Nanobody design against the ribosomal silencing factor RsfS

A tryptophan on a β-strand is the landmark of this site on RsfS, the ribosomal silencing factor from Bacillota. The site also includes hydrophobic residues on other strands and a helical stretch near the C-terminus. The binder is a nanobody (VHH). All structures here are modeled, and every binding outcome is a prediction drawn from those models rather than a measurement.

Target sequence: MEKILDLILEAVDNKHGKDTVHIALTDAFTDHFIITTGNSPAQTQAIADEVERVMGKENIYVEQREGYREGSWILLDFGNIILHVFLPEQRQYYSLEKLWQ

Starting nanobody: QVQLAESGGGLVQAGGSLRLSCAASGRTGSIVGLGWFRQAPGKERDFVAGINWLEAASYYADSVKGRFTITRDNYKNTLYLQMDSLKPEDTAVYYCKGVYGPPEPGEEYDVWGQGTLVTVSS

Computed backbone of the complex, before any changes:
């Protein structure tokens, strides 16, 4: 598990993801969130692509991929690990504003 | 799809306590936040308290700080609201709200429970 998390974090860093965090979610249906930011839809897509490429080398494939075409918020669901890749405005909105409305 | 179910409402005397539950089911892996809102008769719906899994943090409206405590149970995707030192002004229907996504372009994915009534008598 730590090896897989480290591979994802390295892939995100290689594509220059910013403000990257890992949150461990104990004993839920999913165990980990990794959250990062890209500055454009092309960069968010590139981050997601690199993570999928690296995970594929470990024979770990995404179960669900959402938001890729627009690139403003991409979710990669690997089962026990979920990657969130946001544009800055979308990350700010869902982190600071959406839940209070 | 995500579904929410509230429970724990009822009638309580001022100064008393209640604990509300909001249980999430369905595609819970896509949920990024759960929160409590309330609507008193003749009033607009107001935020009470919530948790944001993107921030791993809990938030409270000023009117309930120190009296209400939010907790969670990651095993069951359940959000609890412990309400202490209840006042008649806390009388309202309490709703759980879930936010999930990513949505389709131009959309926002929210889900609301059906609500649970809390009545605080003087």
């Amino acid at each position: 598990m730590e090896k897989i998390l480290d591979l994802i974090l390295e892939a995100v860093d290689n594509k220059h993801g910013k403000d990257t965090v890992h949150i461990a979610l104990t004993d839920a249906f999913t165990d980990h969130f990794i959250i990062t930011t890209g500055n454009s839809p092309a960069q968010t897509q590139a981050i997601a692509d690199e993570v999928e490429r690296v995970m594929g080398k470990e024979n770990i494939y995404v179960e669900q991929r959402e938001g890729y075409r627009e690139g403003s918020w991409i979710l990669l669901d690997f089962g026990n690990i979920i990657l969130h890749v946001f544009l800055p405005e979308q990350r700010q909105y869902y982190s600071l504003e959406k839940l209070w409305q | 799809q995500v579904q929410l179910a509230e429970s724990g409402g009822g009638l309580v005397q001022a100064g008393g306590s209640l604990r509300l539950s909001c249980a999430a089911s369905g595609r819970t892996g896509s949920i990024v936040g759960l929160g409590w809102f309330r609507q008193a008769p003749g009033k607009e719906r107001d935020f009470v308290a919530g948790i944001n899994w993107l921030e791993a943090a809990s938030y409270y409206a000023d009117s309930v700080k120190g009296r209400f405590t939010i907790t969670r149970d990651n095993y069951k995707n359940t959000l609890y609201l412990q309400m202490d030192s209840l006042k008649p002004e806390d009388t309202a229907v309490y709703y759980c709200k879930g936010v999930y996504g990513p949505p389709e372009p131009g959309e926002e994915y929210d889900v609301w429970g059906q609500g649970t009534l809390v009545t605080v008598s003087s």

Residues are numbered sequentially along each chain, without an antibody numbering scheme. Each variant is made from the current lead, which at first is the starting nanobody, and is compared with it.

Following G33P in CDR1, the target is predicted to be bound far more weakly than by the current lead. The binder's Gly33 only grazes target Leu99, and with proline the complex has no reliable model. Proline restricts the backbone and removes an amide hydrogen, which may disturb the base of the loop.

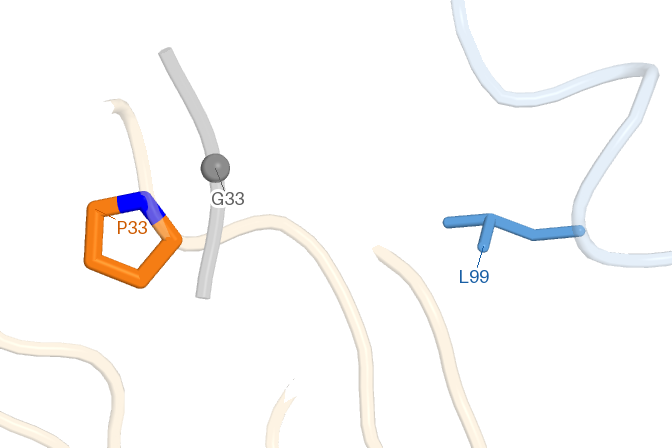
G33P near target Leu99, with the old side chain in gray, the new one in orange and target residues in blue. Each close-up shows one of several predicted models, with close polar atoms joined by dashes; some don't hold up in repeat predictions, and the text doesn't count them.

Set against the current lead, the variant with N52D and L54I in CDR2 is expected to bind more weakly. The binder's Asp52, like the asparagine, hydrogen bonds to target Ser95 and rests on Leu99. The original Leu54 sits among target Phe33, Ile35, His84, Phe86 and Tyr94, whereas isoleucine leaves Phe33, Ile35 and His84 and meets Arg91 and Ser95. A poorer fit in this pocket is plausible, though the new charge could also contribute.

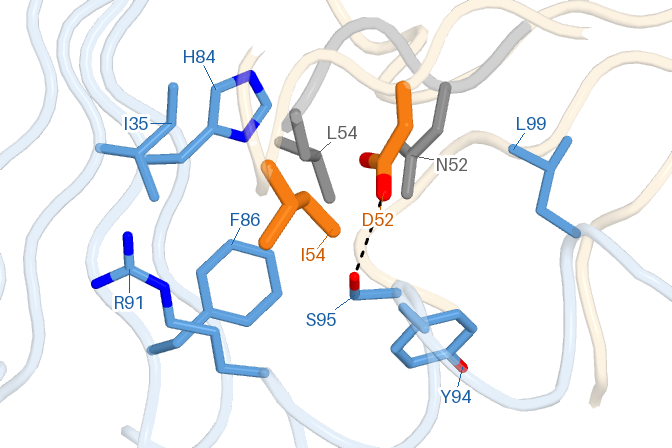
L54I and N52D with target Ile35, His84, Phe86, Arg91, Tyr94, Ser95 and Leu99.

The binder bearing L54W in CDR2 and P105R in CDR3 is predicted to engage the target far less tightly. No dependable pose emerges. Tryptophan may overfill the leucine's pocket, while arginine replaces a rigid proline that lies against target Glu70. Either could be responsible.

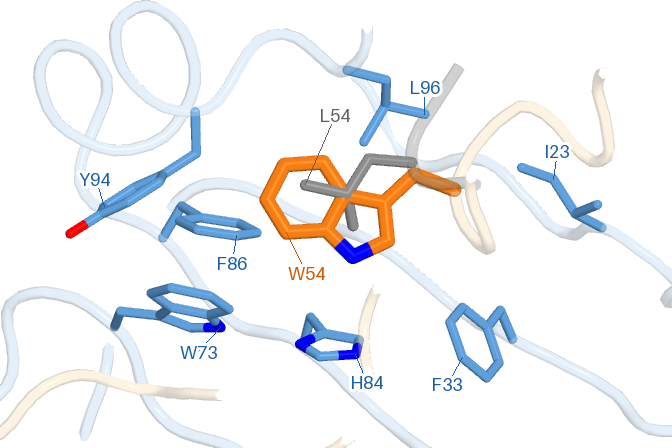
L54W among target Ile23, Phe33, Trp73, His84, Phe86, Tyr94 and Leu96.

With V99D and P102S in CDR3, the computed outcome is a steep decline in binding. The binder's Val99 lies against target Tyr94, Lys98 and Leu99, and its Pro102 covers Glu66, Gly67, Trp73, Ile74 and Leu75. The variant cannot be placed with confidence, perhaps because both largely nonpolar contacts now receive polar side chains.

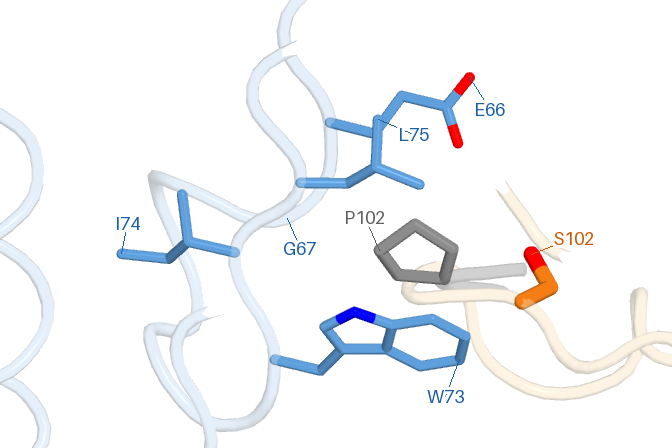
P102S beside target Glu66, Gly67, Trp73, Ile74 and Leu75.

The single replacement P102G gives a large loss in predicted affinity. The pose is again uncertain, so removing this proline is enough to unsettle the model. Its ring probably both fits against target Trp73 and holds CDR3 in shape, and glycine can do neither.

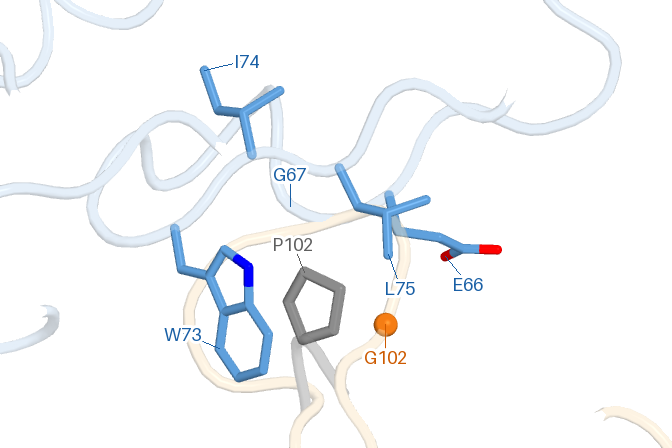
P102G laid onto the earlier design's pose, with target Glu66, Gly67, Trp73, Ile74 and Leu75.

If the binder undergoes L34V in CDR1 and Y59H in CDR2, the complex is expected to form about as readily as before. The binder's Leu34 has no steady contact, and valine only brushes target Phe29 and Leu99. Histidine lies against target Trp100 as tyrosine does, so one aromatic ring seems to stand in for the other, although the binder's Asn52 loses its packing on Leu99. Neither replacement is kept.

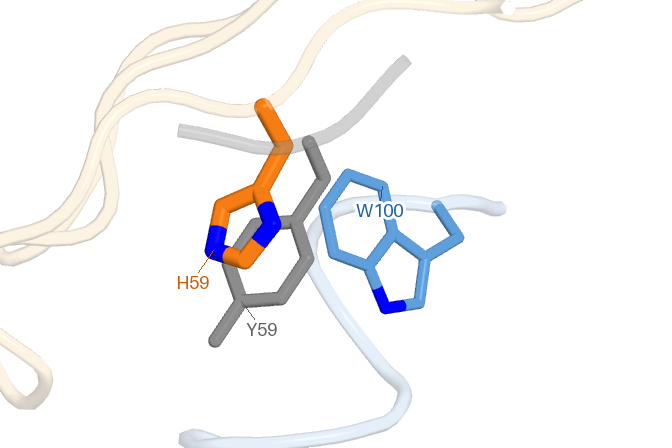
Y59H next to target Trp100.

After W53L in CDR2, the target is predicted to be bound better than by the current lead. The binder's tryptophan touches target Leu25 and Phe33, while leucine retains only Phe33. Elsewhere, binder Arg27 gains a hydrogen bond to target Gln64. The smaller side chain may let the loops settle more favorably, though its own contacts do not explain the gain. This variant becomes the current lead.

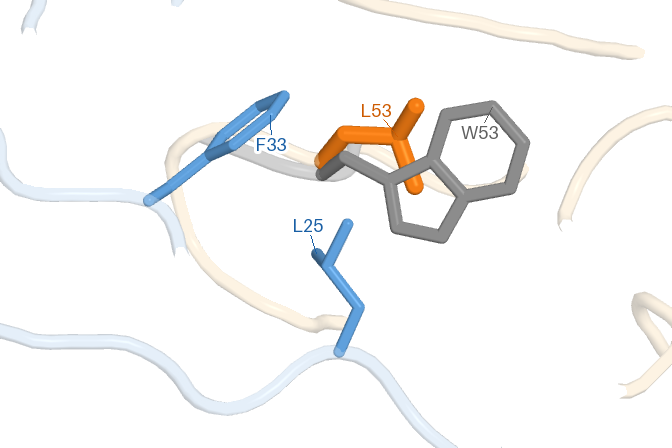
W53L with target Leu25 and Phe33.

The G50F variant, altered in CDR2, and the current lead are predicted to bind about equally. Glycine scarcely reaches target Trp100, whereas phenylalanine packs against Leu99, and the binder's Asn74 and Tyr75 pick up target Thr26 and Phe29. In exchange, binder Phe37 leaves Trp100, and hydrogen bonds from binder Arg27 to Gln64 and binder Lys97 to the Lys98 backbone disappear. Gains and losses appear to cancel, and the lead stays.

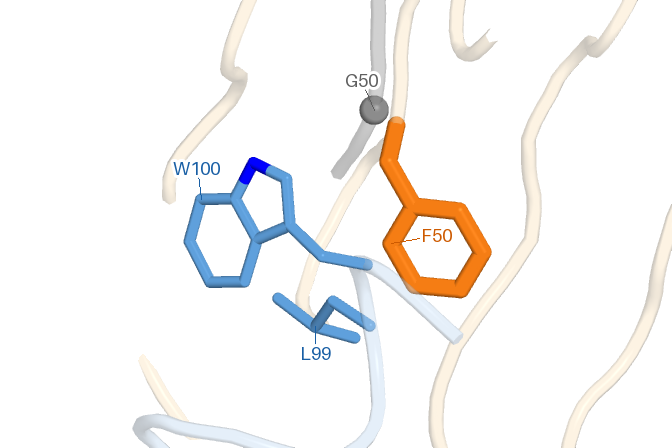
G50F beside target Leu99 and Trp100.

The binder carrying Y100K in CDR3 is expected to hold the target far less tightly. Both side chains merely graze target Trp73, yet the pose shifts. Binder Phe37 loses target Gln101, binder Leu54 loses Tyr94, and binder Lys97 trades a backbone hydrogen bond with Lys98 for one with Leu99. The tyrosine may support the loop's conformation rather than grip the target.

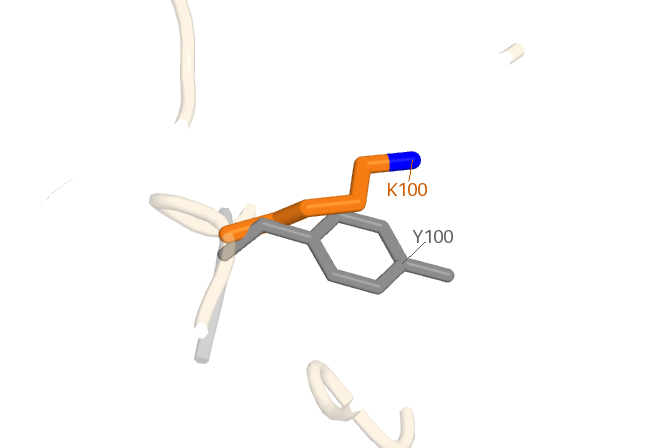
Y100K, with no target residue close enough to be drawn.

For K97R in CDR3, the predicted outcome is a decline in binding. The binder's lysine hydrogen bonds to the backbone of target Lys98 and Gln101, while arginine bonds to that of Lys98 and Leu99. Both place a positive charge near Lys98, so the difference may lie in arginine's broader tip failing to keep the Gln101 bond.

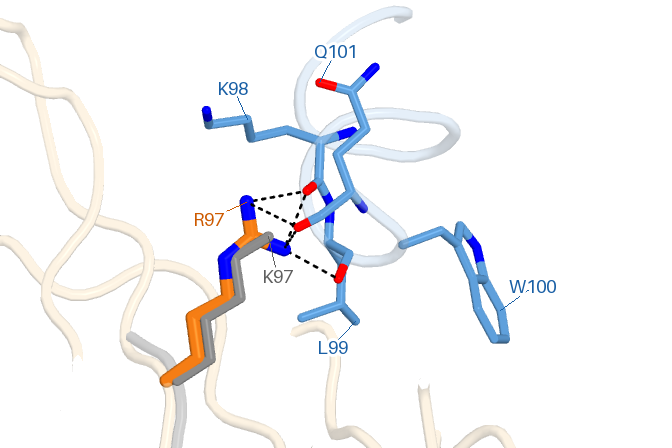
K97R with target Lys98, Leu99, Trp100 and Gln101.

Combining S30I in CDR1 with D110A in CDR3 brings a large drop in predicted affinity. Isoleucine turns a glancing contact with target Leu75 into packing, and nearby CDR1 residues gain target Phe29. Alanine, however, removes a salt bridge to target Lys98, and other binder contacts with Tyr94, Ser95 and Gln101 are lost. The missing salt bridge is a likely cause, but the pair does not isolate it.

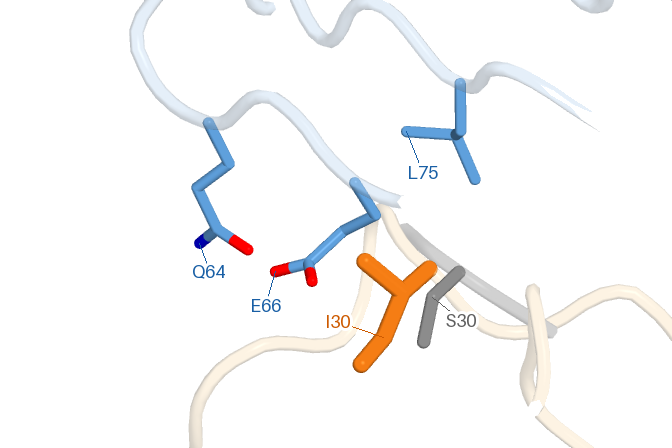
S30I near target Gln64, Glu66 and Leu75.

If the binder undergoes P102M, the complex is predicted to form far less readily. Proline's contacts with target Glu66, Gly67, Trp73 and Leu75 give way to an unreliable pose. Methionine is nonpolar but flexible, which suggests that hydrophobicity alone is insufficient here.

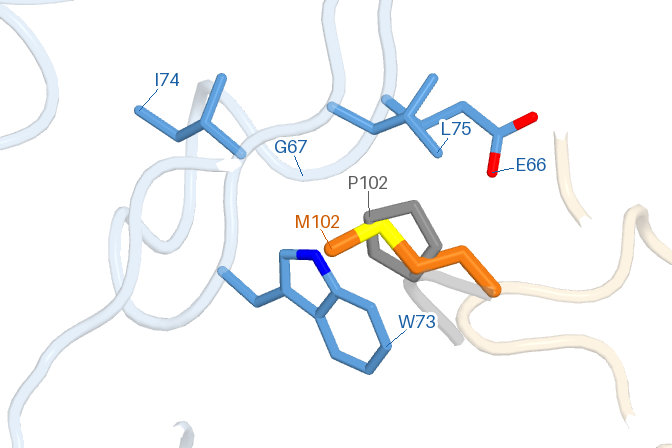
P102M with target Glu66, Gly67, Trp73, Ile74 and Leu75.

Following P102M together with E108F in CDR3, the target is expected to be bound far more weakly. The binder's Glu108 hydrogen bonds to target Tyr93 and forms a salt bridge with Lys98, neither of which phenylalanine can do. No trustworthy pose results, but that is also true of P102M alone, so the cost of E108F is unknown.

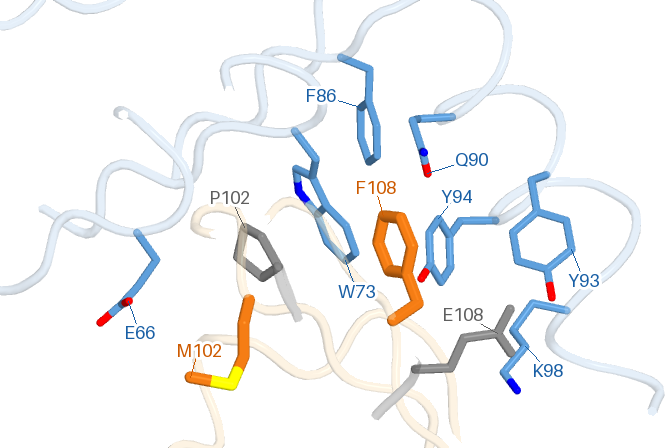
E108F and P102M laid onto the earlier design's pose, with target Glu66, Trp73, Phe86, Gln90, Tyr93, Tyr94 and Lys98.

Compared with the current lead, the variant with L54V and E55Y in CDR2 is predicted to bind much more weakly. In the lead, Leu54 meets target His84, Phe86 and Tyr94, and Glu55 rests on Ser95. The variant has no convincing placement. Valine may be too short for the pocket, or tyrosine too bulky beside it.

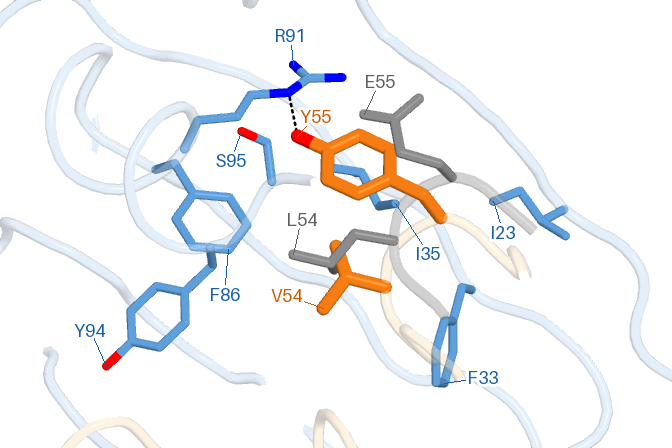
L54V and E55Y with target Ile23, Phe33, Ile35, Phe86, Arg91, Tyr94 and Ser95.

The binder bearing G29W in CDR1 and V99T in CDR3 is predicted to engage the target more tightly. Glycine hardly touches target Leu75 and Ile82, whereas tryptophan spreads over Gln64, Glu66 and Leu75. Threonine, similar in shape to valine, keeps the contacts with target Tyr94, Lys98 and Leu99. Hydrogen bonds from binder Arg27 to Gln64 and binder Lys97 to the Lys98 backbone are lost. The gain belongs to the pair, and both replacements enter the current lead.

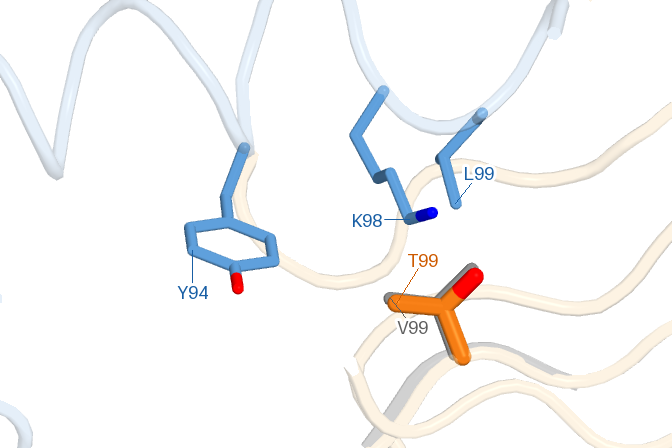
V99T against target Tyr94, Lys98 and Leu99.

With P102I, the computed outcome is a sharp decline in binding. The proline again gives up its place on target Trp73 and the surrounding residues, and the pose is uncertain. Even a branched hydrophobic side chain seems unable to reproduce the ring's shape and backbone constraint.

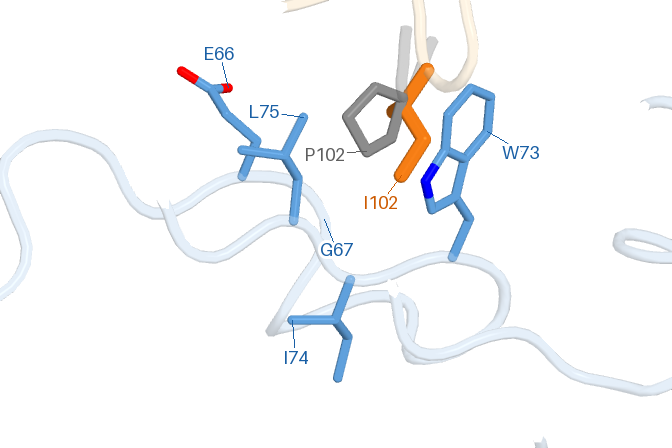
P102I laid onto the earlier design's pose, with target Glu66, Gly67, Trp73, Ile74 and Leu75.

The replacement W29S leaves predicted affinity about level with the current lead. Serine exchanges the packing on target Gln64, Glu66 and Leu75 for a hydrogen bond to Asp77, and binder Thr99 loses target Leu99. Tryptophan's bulk therefore seems dispensable, with a polar contact perhaps compensating. The lead retains Trp29.

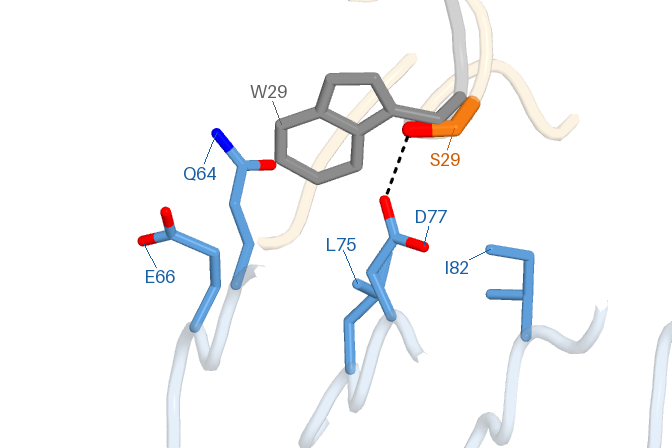
W29S with target Gln64, Glu66, Leu75, Asp77 and Ile82.

If the binder undergoes L54F, the complex is expected to form far less readily. Phenylalanine keeps target Ile35, His84 and Phe86 and reaches Ser95, but loses Phe33 and Tyr94. Binder Thr99 also leaves target Leu99. Together with the other variants at this position, this suggests a pocket that selects for leucine's shape.

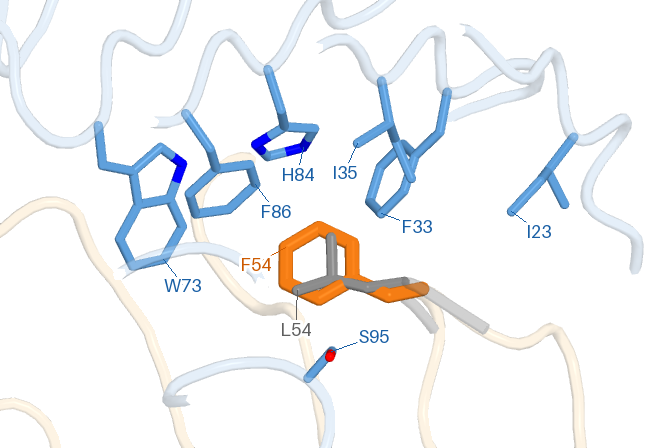
L54F among target Ile23, Phe33, Ile35, Trp73, His84, Phe86 and Ser95.

The best design overall carries G29W, W53L and V99T. It is predicted to bind better than the starting nanobody, and its interface is modeled with confidence.

Final nanobody: QVQLAESGGGLVQAGGSLRLSCAASGRTWSIVGLGWFRQAPGKERDFVAGINLLEAASYYADSVKGRFTITRDNYKNTLYLQMDSLKPEDTAVYYCKGTYGPPEPGEEYDVWGQGTLVTVSS

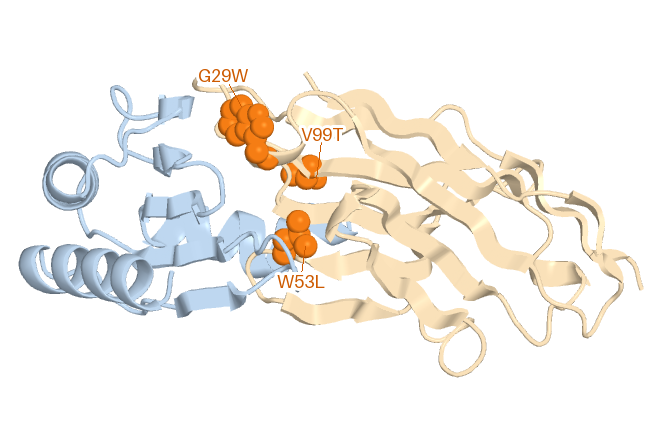
The whole final complex, with the target in pale blue, the binder in pale orange and side chains that differ from the start as orange spheres.

The predictions favor a binder with proline at position 102 against target Trp73, and leucine at 54 in the pocket formed by target Phe33, Ile35, His84, Phe86 and Tyr94. Along the target's C-terminal stretch, they favor lysine over arginine at binder position 97, a compact valine or threonine at 99, and aromatic side chains at 37, 47 and 59 around target Trp100. The binder's acidic Glu108 and Asp110 complement target Lys98, though neither is tested alone. Leucine is preferred to tryptophan at binder position 53, while 29 accepts either tryptophan or serine. The models argue against replacing the binder's Pro102 or Leu54, introducing proline at 33, or exchanging its Tyr100 for lysine, even though those last two positions hardly contact the target.